Engineer: The target is the sulfur oxidation protein SoxZ from Campylobacterota: MAKMKIKAKEKGGVVKVKAMFTSLMADKEESIKKGIKPEYIKYIVAKVNDAVVFEVSTSGFMSENPLVKFKFNGKSGDEITFTTIDNNEKTETGSEKIK

The starting binder is a nanobody: QVQLVESGGGLVQPGGSLRLSCAASGFTISDVYMTWVRQAPGKGPEWIAVIFDDGEISRTDSTKGRFTISRDNAKNTLYLQMTSLKPEDTALYYCAKYKQLGGRYLIDYRGPGTQVTVSS

Predicted structure:
């Protein structure tokens, strides 16, 4: 089950964001031993007030426990919401208040 | 050549403490983000903690503050201090380094791990 930990802090109108995502896709050797298809995150989007502030997609394979780091113009008190989509089209959503 | 070697695992009784070490060579640990991850039998990997290049840390909520990541830059060594250990903490623990790819950071190297077994 993918999980996320989000830290978002504002200083002087600039929000710095760090987000960690837990993924089961990381160990190809273990997946082969179990005869299962690795799960991986293929798309990540972050929004504040319905505006996209970060977006990444990959046609490729993300490693276990990917981390994203970015900045955008914003303010403390607003909520940042992440959505991820994995290779099985499963979505996960997580939110955090900007400090 | 990048190398990560963990040590300090073993058998410990519930409630006990262990400090894991991760000796790094081939790169400077303060130049990158470093992390501890655990994998229990039959489970996927679970992120434990990360230490950033500026020394700031972030930890998973699932261990409820019992595990603390740190480093000694002079020794090029990463640590995980574990306290109040429980049977559910039984897992292979490994350290890893991140590589930056634009706005993403992906694990590009991990050690072979050290086994922690919590059992009476």

How does it sit on the target?

Analyst: It has no reliably predicted placement, so it has no contacts to assign. The structures here are computed, and every effect on binding is a prediction drawn from them, not a measurement. Numbering runs sequentially along each chain, without an antibody scheme.

Engineer: Take p.Tyr105Ile, in the binder's CDR3 loop. What does it do to affinity?

Analyst: It reduces predicted affinity, so the start remains the parent sequence. The placement is still uncertain, and contacts cannot explain the drop.

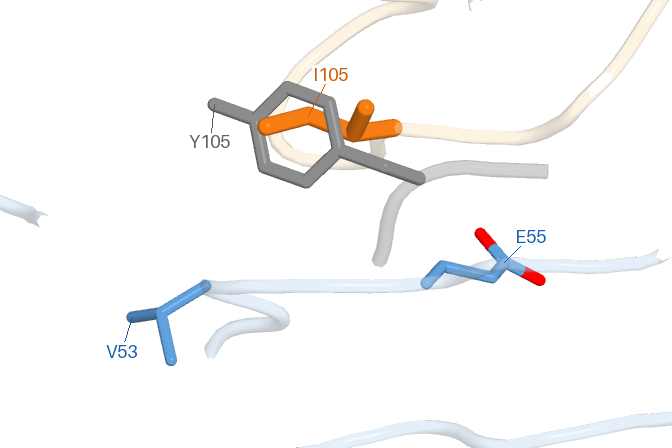
The p.Tyr105Ile site near target Val53 and Glu55, with the old binder laid onto the new pose, the old side chain gray, the new one orange and target residues blue. Throughout, dashed lines are the polar contacts of just the one model drawn; the description keeps to bonds found in a majority of the models.

Engineer: Could p.Gly103Asn, at another CDR3 position with no assignable contacts, give a tighter hold?

Analyst: Yes, a tighter hold is predicted, and this becomes the parent sequence. The binder now has a definite pose. Asn103 rests against target Phe54 and hydrogen bonds to the backbone of target Lys69 through both its backbone and its side chain. It probably helps fasten CDR3 along that target strand.

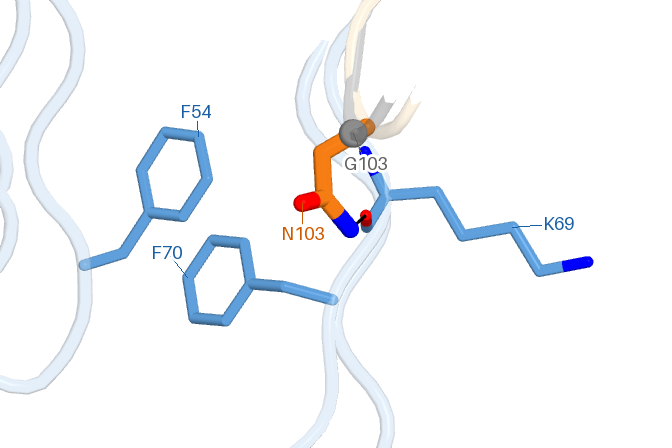
The p.Gly103Asn replacement with target Phe54, Lys69 and Phe70.

Engineer: A variant combines p.Asn103Ile, at that attachment point, with p.Tyr105Leu. Tyr105 lies against target Leu67 and Lys69 and pairs backbones with Leu67. True or false: binding changes very little.

Analyst: False; predicted binding deteriorates sharply, and the pose becomes unreliable. Both residues that pair with the strand change together, so this variant cannot apportion blame.

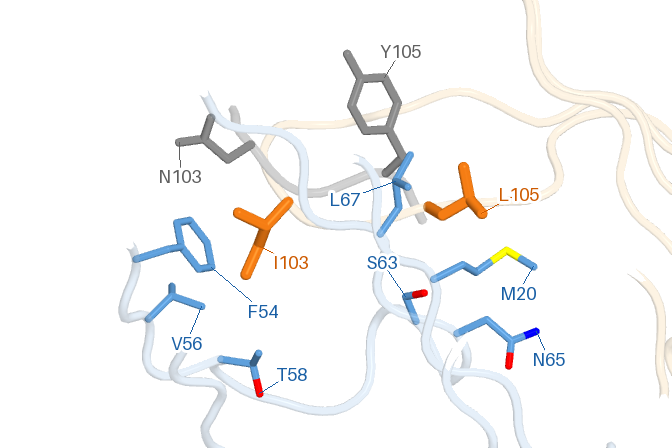
The p.Asn103Ile and p.Tyr105Leu replacements amid target residues including Phe54, Val56 and Leu67.

Engineer: Give me a call on p.Asn103Tyr alone, where asparagine meets target Phe54 and Lys69: keep, cut, or indifferent?

Analyst: Cut; modelled binding worsens, and no dependable pose remains. Tyrosine may be too bulky here, or unable to offer a polar group close to the target backbone.

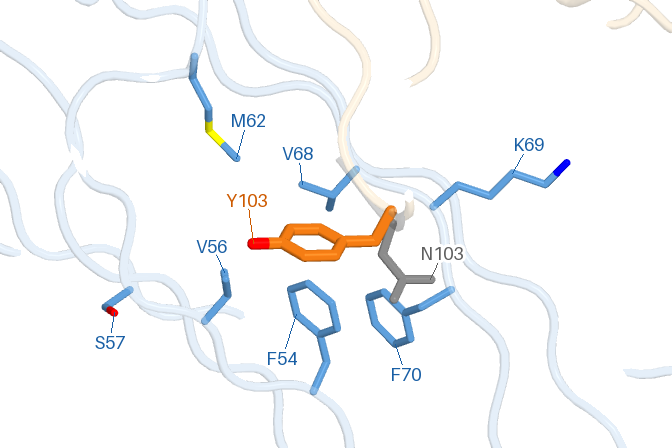
The p.Asn103Tyr replacement with nearby target residues, including Phe54, Lys69 and Phe70.

Engineer: Say what p.Tyr105Leu does by itself, replacing the ring over target Leu67 and Lys69.

Analyst: It greatly loosens the predicted interaction and leaves the placement unresolved. Leucine is hydrophobic too, so the inference is that the flat ring matters. This replacement could also account for the earlier double variant's drop.

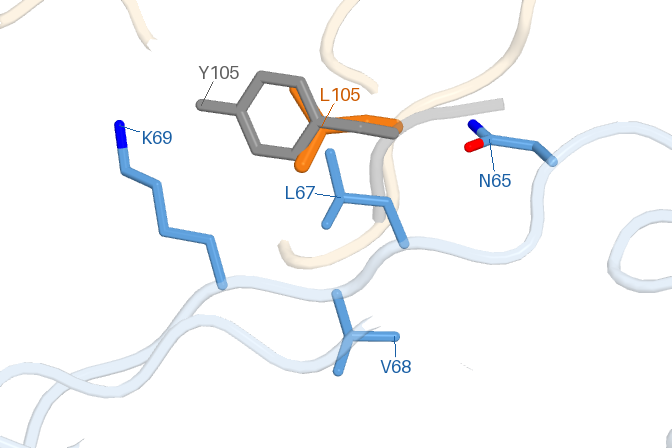
The p.Tyr105Leu replacement with target Asn65, Leu67, Val68 and Lys69.

Engineer: What do p.Ile57Thr and p.Tyr98Pro together do to affinity? In CDR2, the Ile57 backbone hydrogen bonds to target Lys7. In CDR3, Tyr98 bonds to the backbone of target Asn65 and touches Leu67.

Analyst: They reduce predicted affinity severely, and the binder loses its defined position. Proline removes the hydroxyl and ring while restricting the backbone, which makes it a suspect, but neither replacement is isolated.

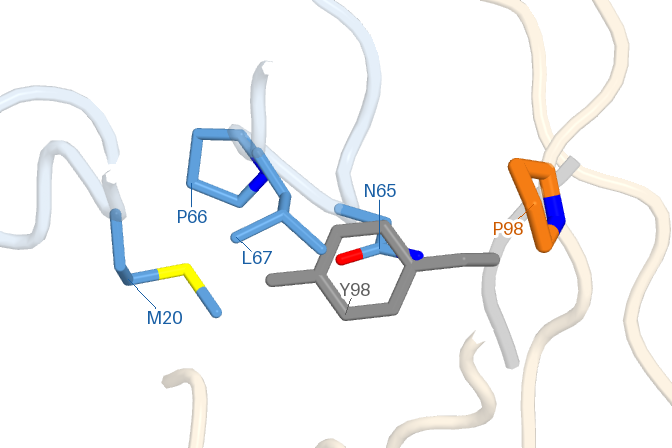
The p.Tyr98Pro replacement with target Met20, Asn65, Pro66 and Leu67.

Engineer: Could p.Ile57Leu, at that same link to target Lys7, tighten the hold?

Analyst: No, the computed hold stays similar, and the parent sequence stands. Leu57 retains the bond, which comes from the backbone and presumably depends little on side-chain branching.

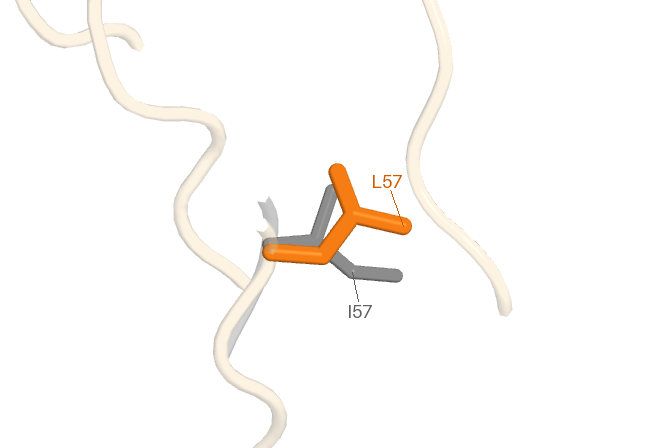
The p.Ile57Leu replacement, with no target residue near enough to draw.

Engineer: Binder Arg104 in CDR3 leans on target Val56 and Thr58. True or false: p.Arg104Val changes binding very little.

Analyst: False; predicted binding improves greatly, and this is the new parent sequence. Val104 touches the same residues, while binder Glu46 gains contact with target Thr22, and binder Leu101 with target Phe61. A compact nonpolar side chain probably suits this largely hydrophobic patch better than a long charged one.

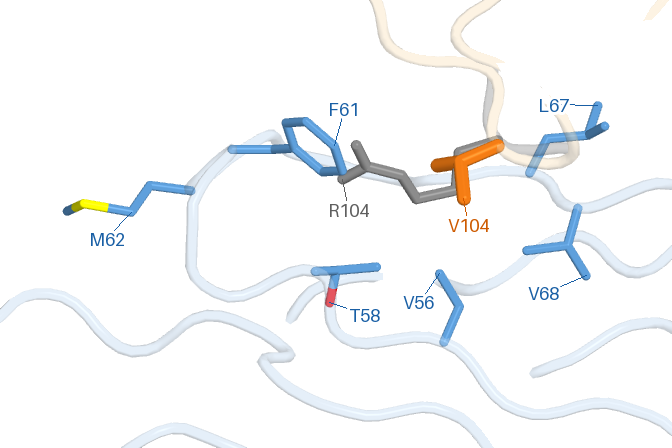
The p.Arg104Val replacement among target residues including Val56, Thr58, Phe61 and Val68.

Engineer: Keep, cut, or indifferent on p.Phe52Glu with p.Ser58Thr, both in CDR2? Phe52 sits against target Lys18 and Leu67, while Ser58 only grazes target Lys5, Lys7 and Met20.

Analyst: Keep; modelled binding improves, and both enter the parent sequence. Glu52 forms salt bridges with target Lys18 and Lys69, while Thr58 contacts target Lys5 and hydrogen bonds to Lys18. Binder Tyr33, Val50 and Val104 gain packing against target Lys69, Met20 and Val68, respectively. Binder Glu56 and Ile57 lose their links to target Lys7, and binder Tyr98 leaves target Leu67. Charge pairing is a plausible cause, though either replacement may contribute.

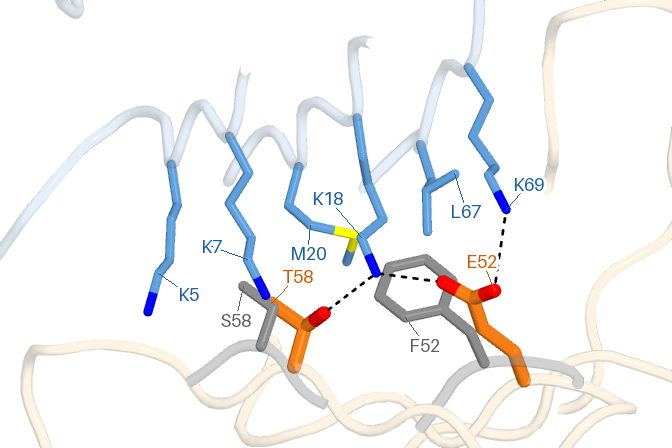
The p.Phe52Glu and p.Ser58Thr replacements with target Lys5, Lys7, Lys18, Met20, Leu67 and Lys69.

Engineer: Say what p.Glu52Ala with p.Tyr105Ser does. They replace the acid between those lysines and the ring on target Leu67 and Lys69.

Analyst: They loosen the predicted interaction a great deal. Ala52 has no lasting contact, and Ser105 keeps its backbone bond and packing with target Leu67 but loses Lys69. Binder Val104 also leaves target Val68, although binder Glu56 and Tyr98 regain target Lys7 and Leu67. Lost charge and lost ring surface may both matter.

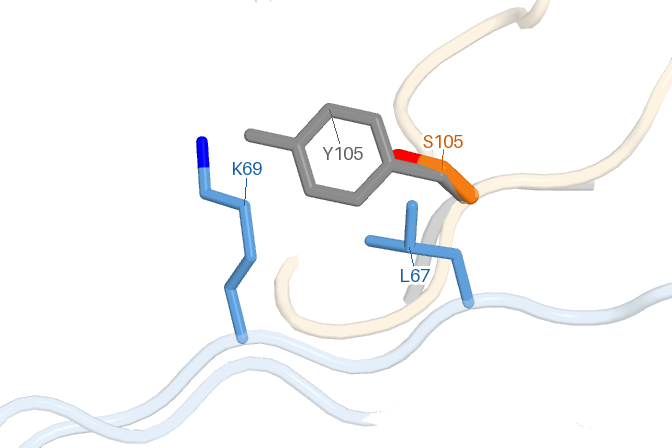
The p.Tyr105Ser replacement with target Leu67 and Lys69.

Engineer: Binder Tyr98 still hydrogen bonds to the backbone of target Asn65. What does p.Tyr98Asn do to affinity?

Analyst: It lowers expected affinity. Asn98 makes no persistent contact, and binder Ile107 comes away from target Glu64. Asparagine can form hydrogen bonds but is probably too short to span this gap.

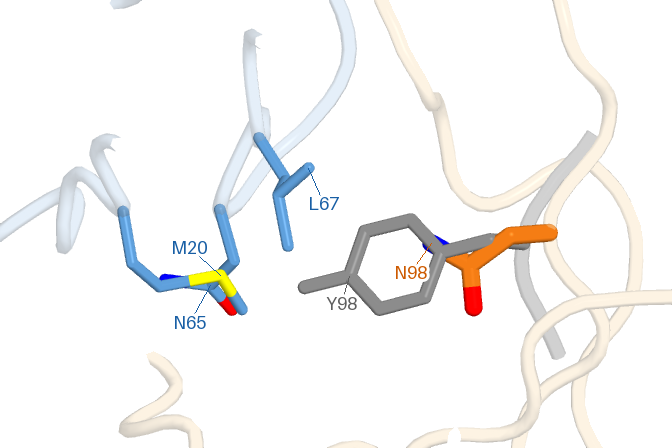
The p.Tyr98Asn replacement with target Met20, Asn65 and Leu67.

Engineer: In the parent sequence, Val104 touches target Val56 and Val68, and Leu106 touches target Phe61. Could p.Val104Ile with p.Leu106Ile tighten the hold?

Analyst: No, the predicted hold is similar, and neither is carried forward. Ile104 meets target Pro66 and Val68, while Ile106 stays on Phe61. This patch seems to tolerate modest changes in aliphatic shape.

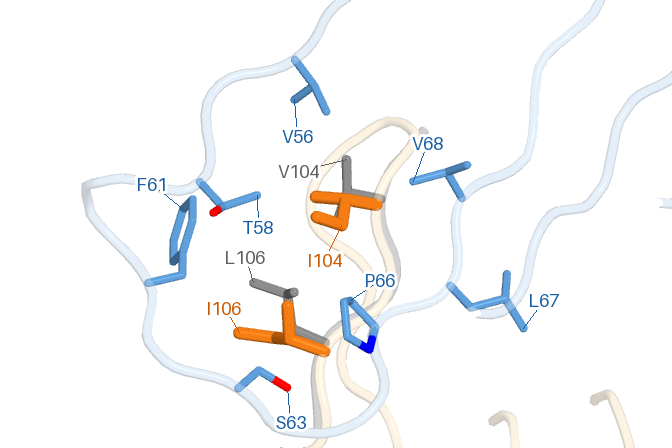
The p.Val104Ile and p.Leu106Ile replacements near target residues including Val56, Phe61, Pro66 and Val68.

Engineer: True or false: p.Tyr105Phe, which takes the hydroxyl off the ring lying on target Leu67 and Lys69, changes binding very little.

Analyst: True, as predicted, so tyrosine stays. Phe105 preserves the packing and the backbone bond, suggesting the hydroxyl adds little.

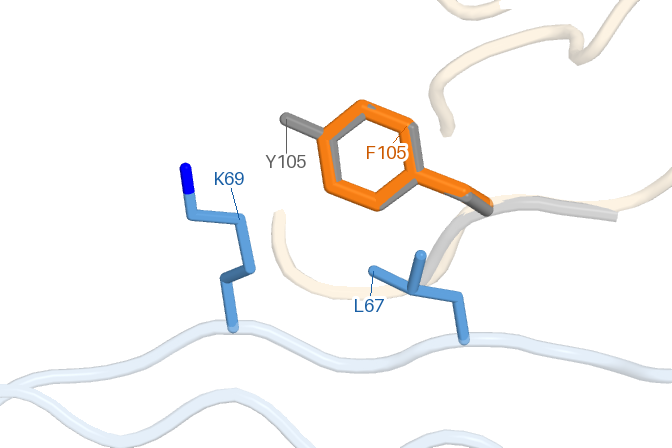
The p.Tyr105Phe replacement with target Leu67 and Lys69.

Engineer: Give me a call on p.Asn103His, where asparagine touches target Phe54 and bonds to the Lys69 backbone.

Analyst: Indifferent; computed binding is flat, and asparagine stays. His103 reproduces the packing and both kinds of hydrogen bond. Unlike tyrosine, histidine carries polar atoms near its own backbone, which may let it stand in.

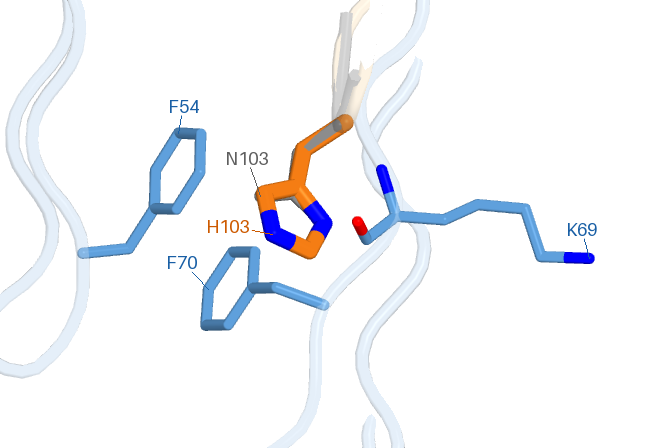
The p.Asn103His replacement with target Phe54, Lys69 and Phe70.

Engineer: Say what p.Asn103Gln does at that same site when combined with p.Tyr33Phe. In CDR1, Tyr33 lies against target Leu67 and Lys69 and hydrogen bonds to the lysine.

Analyst: Nothing notable; the modelled interaction holds, and the parent sequence is unchanged. Phe33 keeps the packing without the hydrogen bond. Gln103 touches target Phe54 and Phe70 and retains the backbone pairing with Lys69, but not the side-chain bond. Binder Tyr98 regains target Leu67. The lost bonds may be dispensable, or the added packing may offset them.

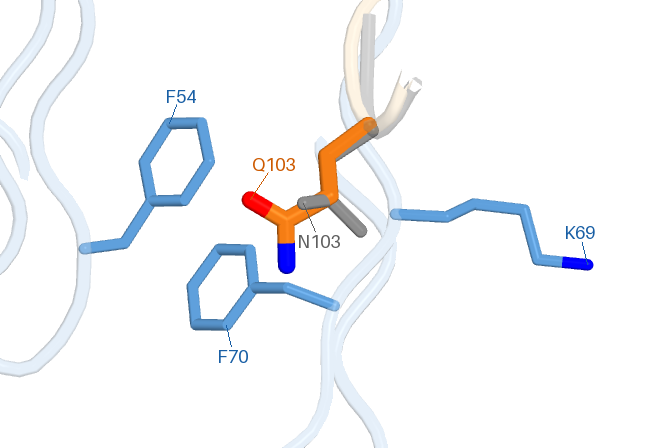
The p.Asn103Gln replacement with target Phe54, Lys69 and Phe70.

Engineer: What does p.Glu52Ser alone do to affinity, given the glutamate's salt bridges to target Lys18 and Lys69?

Analyst: It reduces predicted affinity. Ser52 finds no stable partner, and binder Tyr33 and Val104 lose their packing on target Lys69 and Val68. A small neutral side chain apparently lacks the charge or reach this position needs.

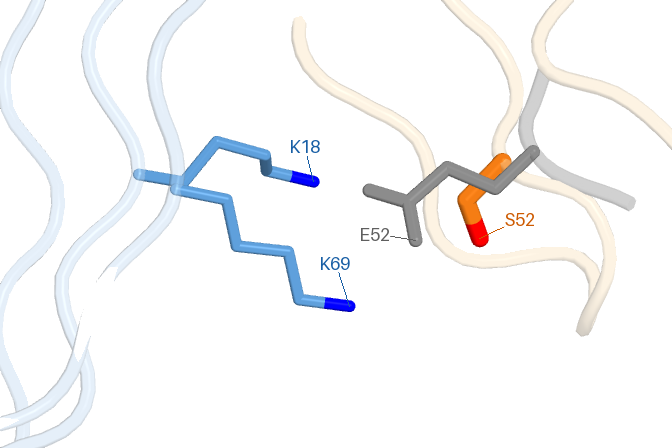
The p.Glu52Ser replacement with target Lys18 and Lys69.

Engineer: Could p.Tyr98Leu with p.Tyr105Leu give a tighter hold? The first tyrosine reaches target Asn65, and the second covers target Leu67 and Lys69.

Analyst: No, a much looser hold is predicted. Leu98 has no consistent contact, and Leu105 keeps its backbone bond and packing with target Leu67 but misses Lys69. Binder Tyr33 loses its packing on both, and framework Trp47 loses its hydrogen bond to target Thr22. This fits the earlier signs that both positions need large side chains, without separating their effects.

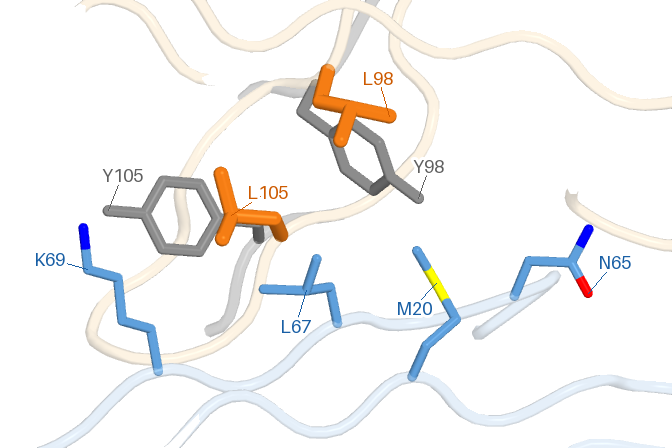
The p.Tyr105Leu and p.Tyr98Leu replacements with target Met20, Asn65, Leu67 and Lys69.

Engineer: True or false: p.Tyr105Trp, enlarging the ring against target Leu67 and Lys69, changes binding very little.

Analyst: True; expected binding is about the same, so tyrosine remains. Trp105 makes the same packing contacts and backbone bond. An aromatic face seems sufficient, with no evident gain from extra size.

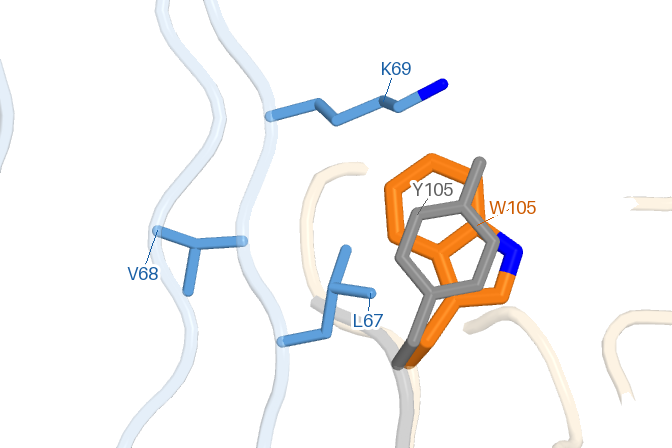
The p.Tyr105Trp replacement with target Leu67, Val68 and Lys69.

Engineer: Which design comes out best overall?

Analyst: The one carrying p.Phe52Glu, p.Ser58Thr, p.Gly103Asn and p.Arg104Val. It has a confidently modelled interface and is predicted to bind far better than the start: QVQLVESGGGLVQPGGSLRLSCAASGFTISDVYMTWVRQAPGKGPEWIAVIEDDGEITRTDSTKGRFTISRDNAKNTLYLQMTSLKPEDTALYYCAKYKQLGNVYLIDYRGPGTQVTVSS

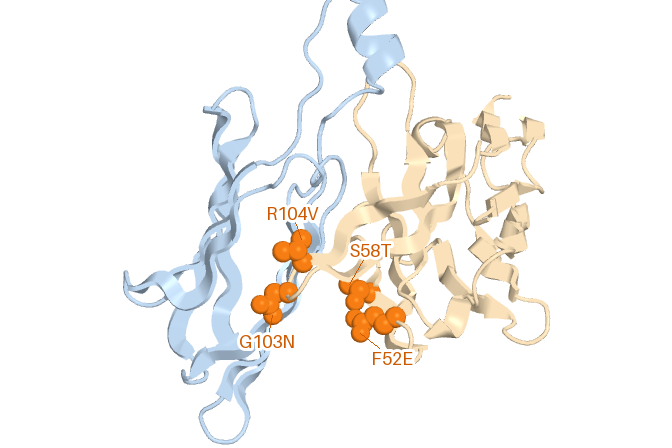
The whole final complex, with the target pale blue, the binder pale orange and side chains that differ from the start as orange spheres.

Engineer: What does this target want from a binder?

Analyst: The predictions favor a CDR3 whose backbone at positions 103 and 105 pairs with the target strand at Lys69 and Leu67. Position 103 suits a medium-sized polar residue: asparagine, histidine or, at least alongside Phe33, glutamine. Position 105 suits tyrosine, phenylalanine or tryptophan. Aliphatic residues at 104 and 106 cover the target patch around Val56, Val68 and Phe61, while binder Tyr98 reaches the backbone of target Asn65.

They also favor acids facing the target's lysines, with the clearest evidence for binder Glu52 between Lys18 and Lys69. An aromatic residue at binder position 33 and threonine at 58 contact the same lysine-rich face. Binder Glu56 and Asp61 pair with target Lys18 and Lys5, and binder Trp47 covers target Met20 and Thr22, although no variant tests those three positions.

The choices predicted to weaken binding are glycine or tyrosine at 103, arginine at 104, leucine or isoleucine at 105, a short side chain at 98, and a small neutral one at 52.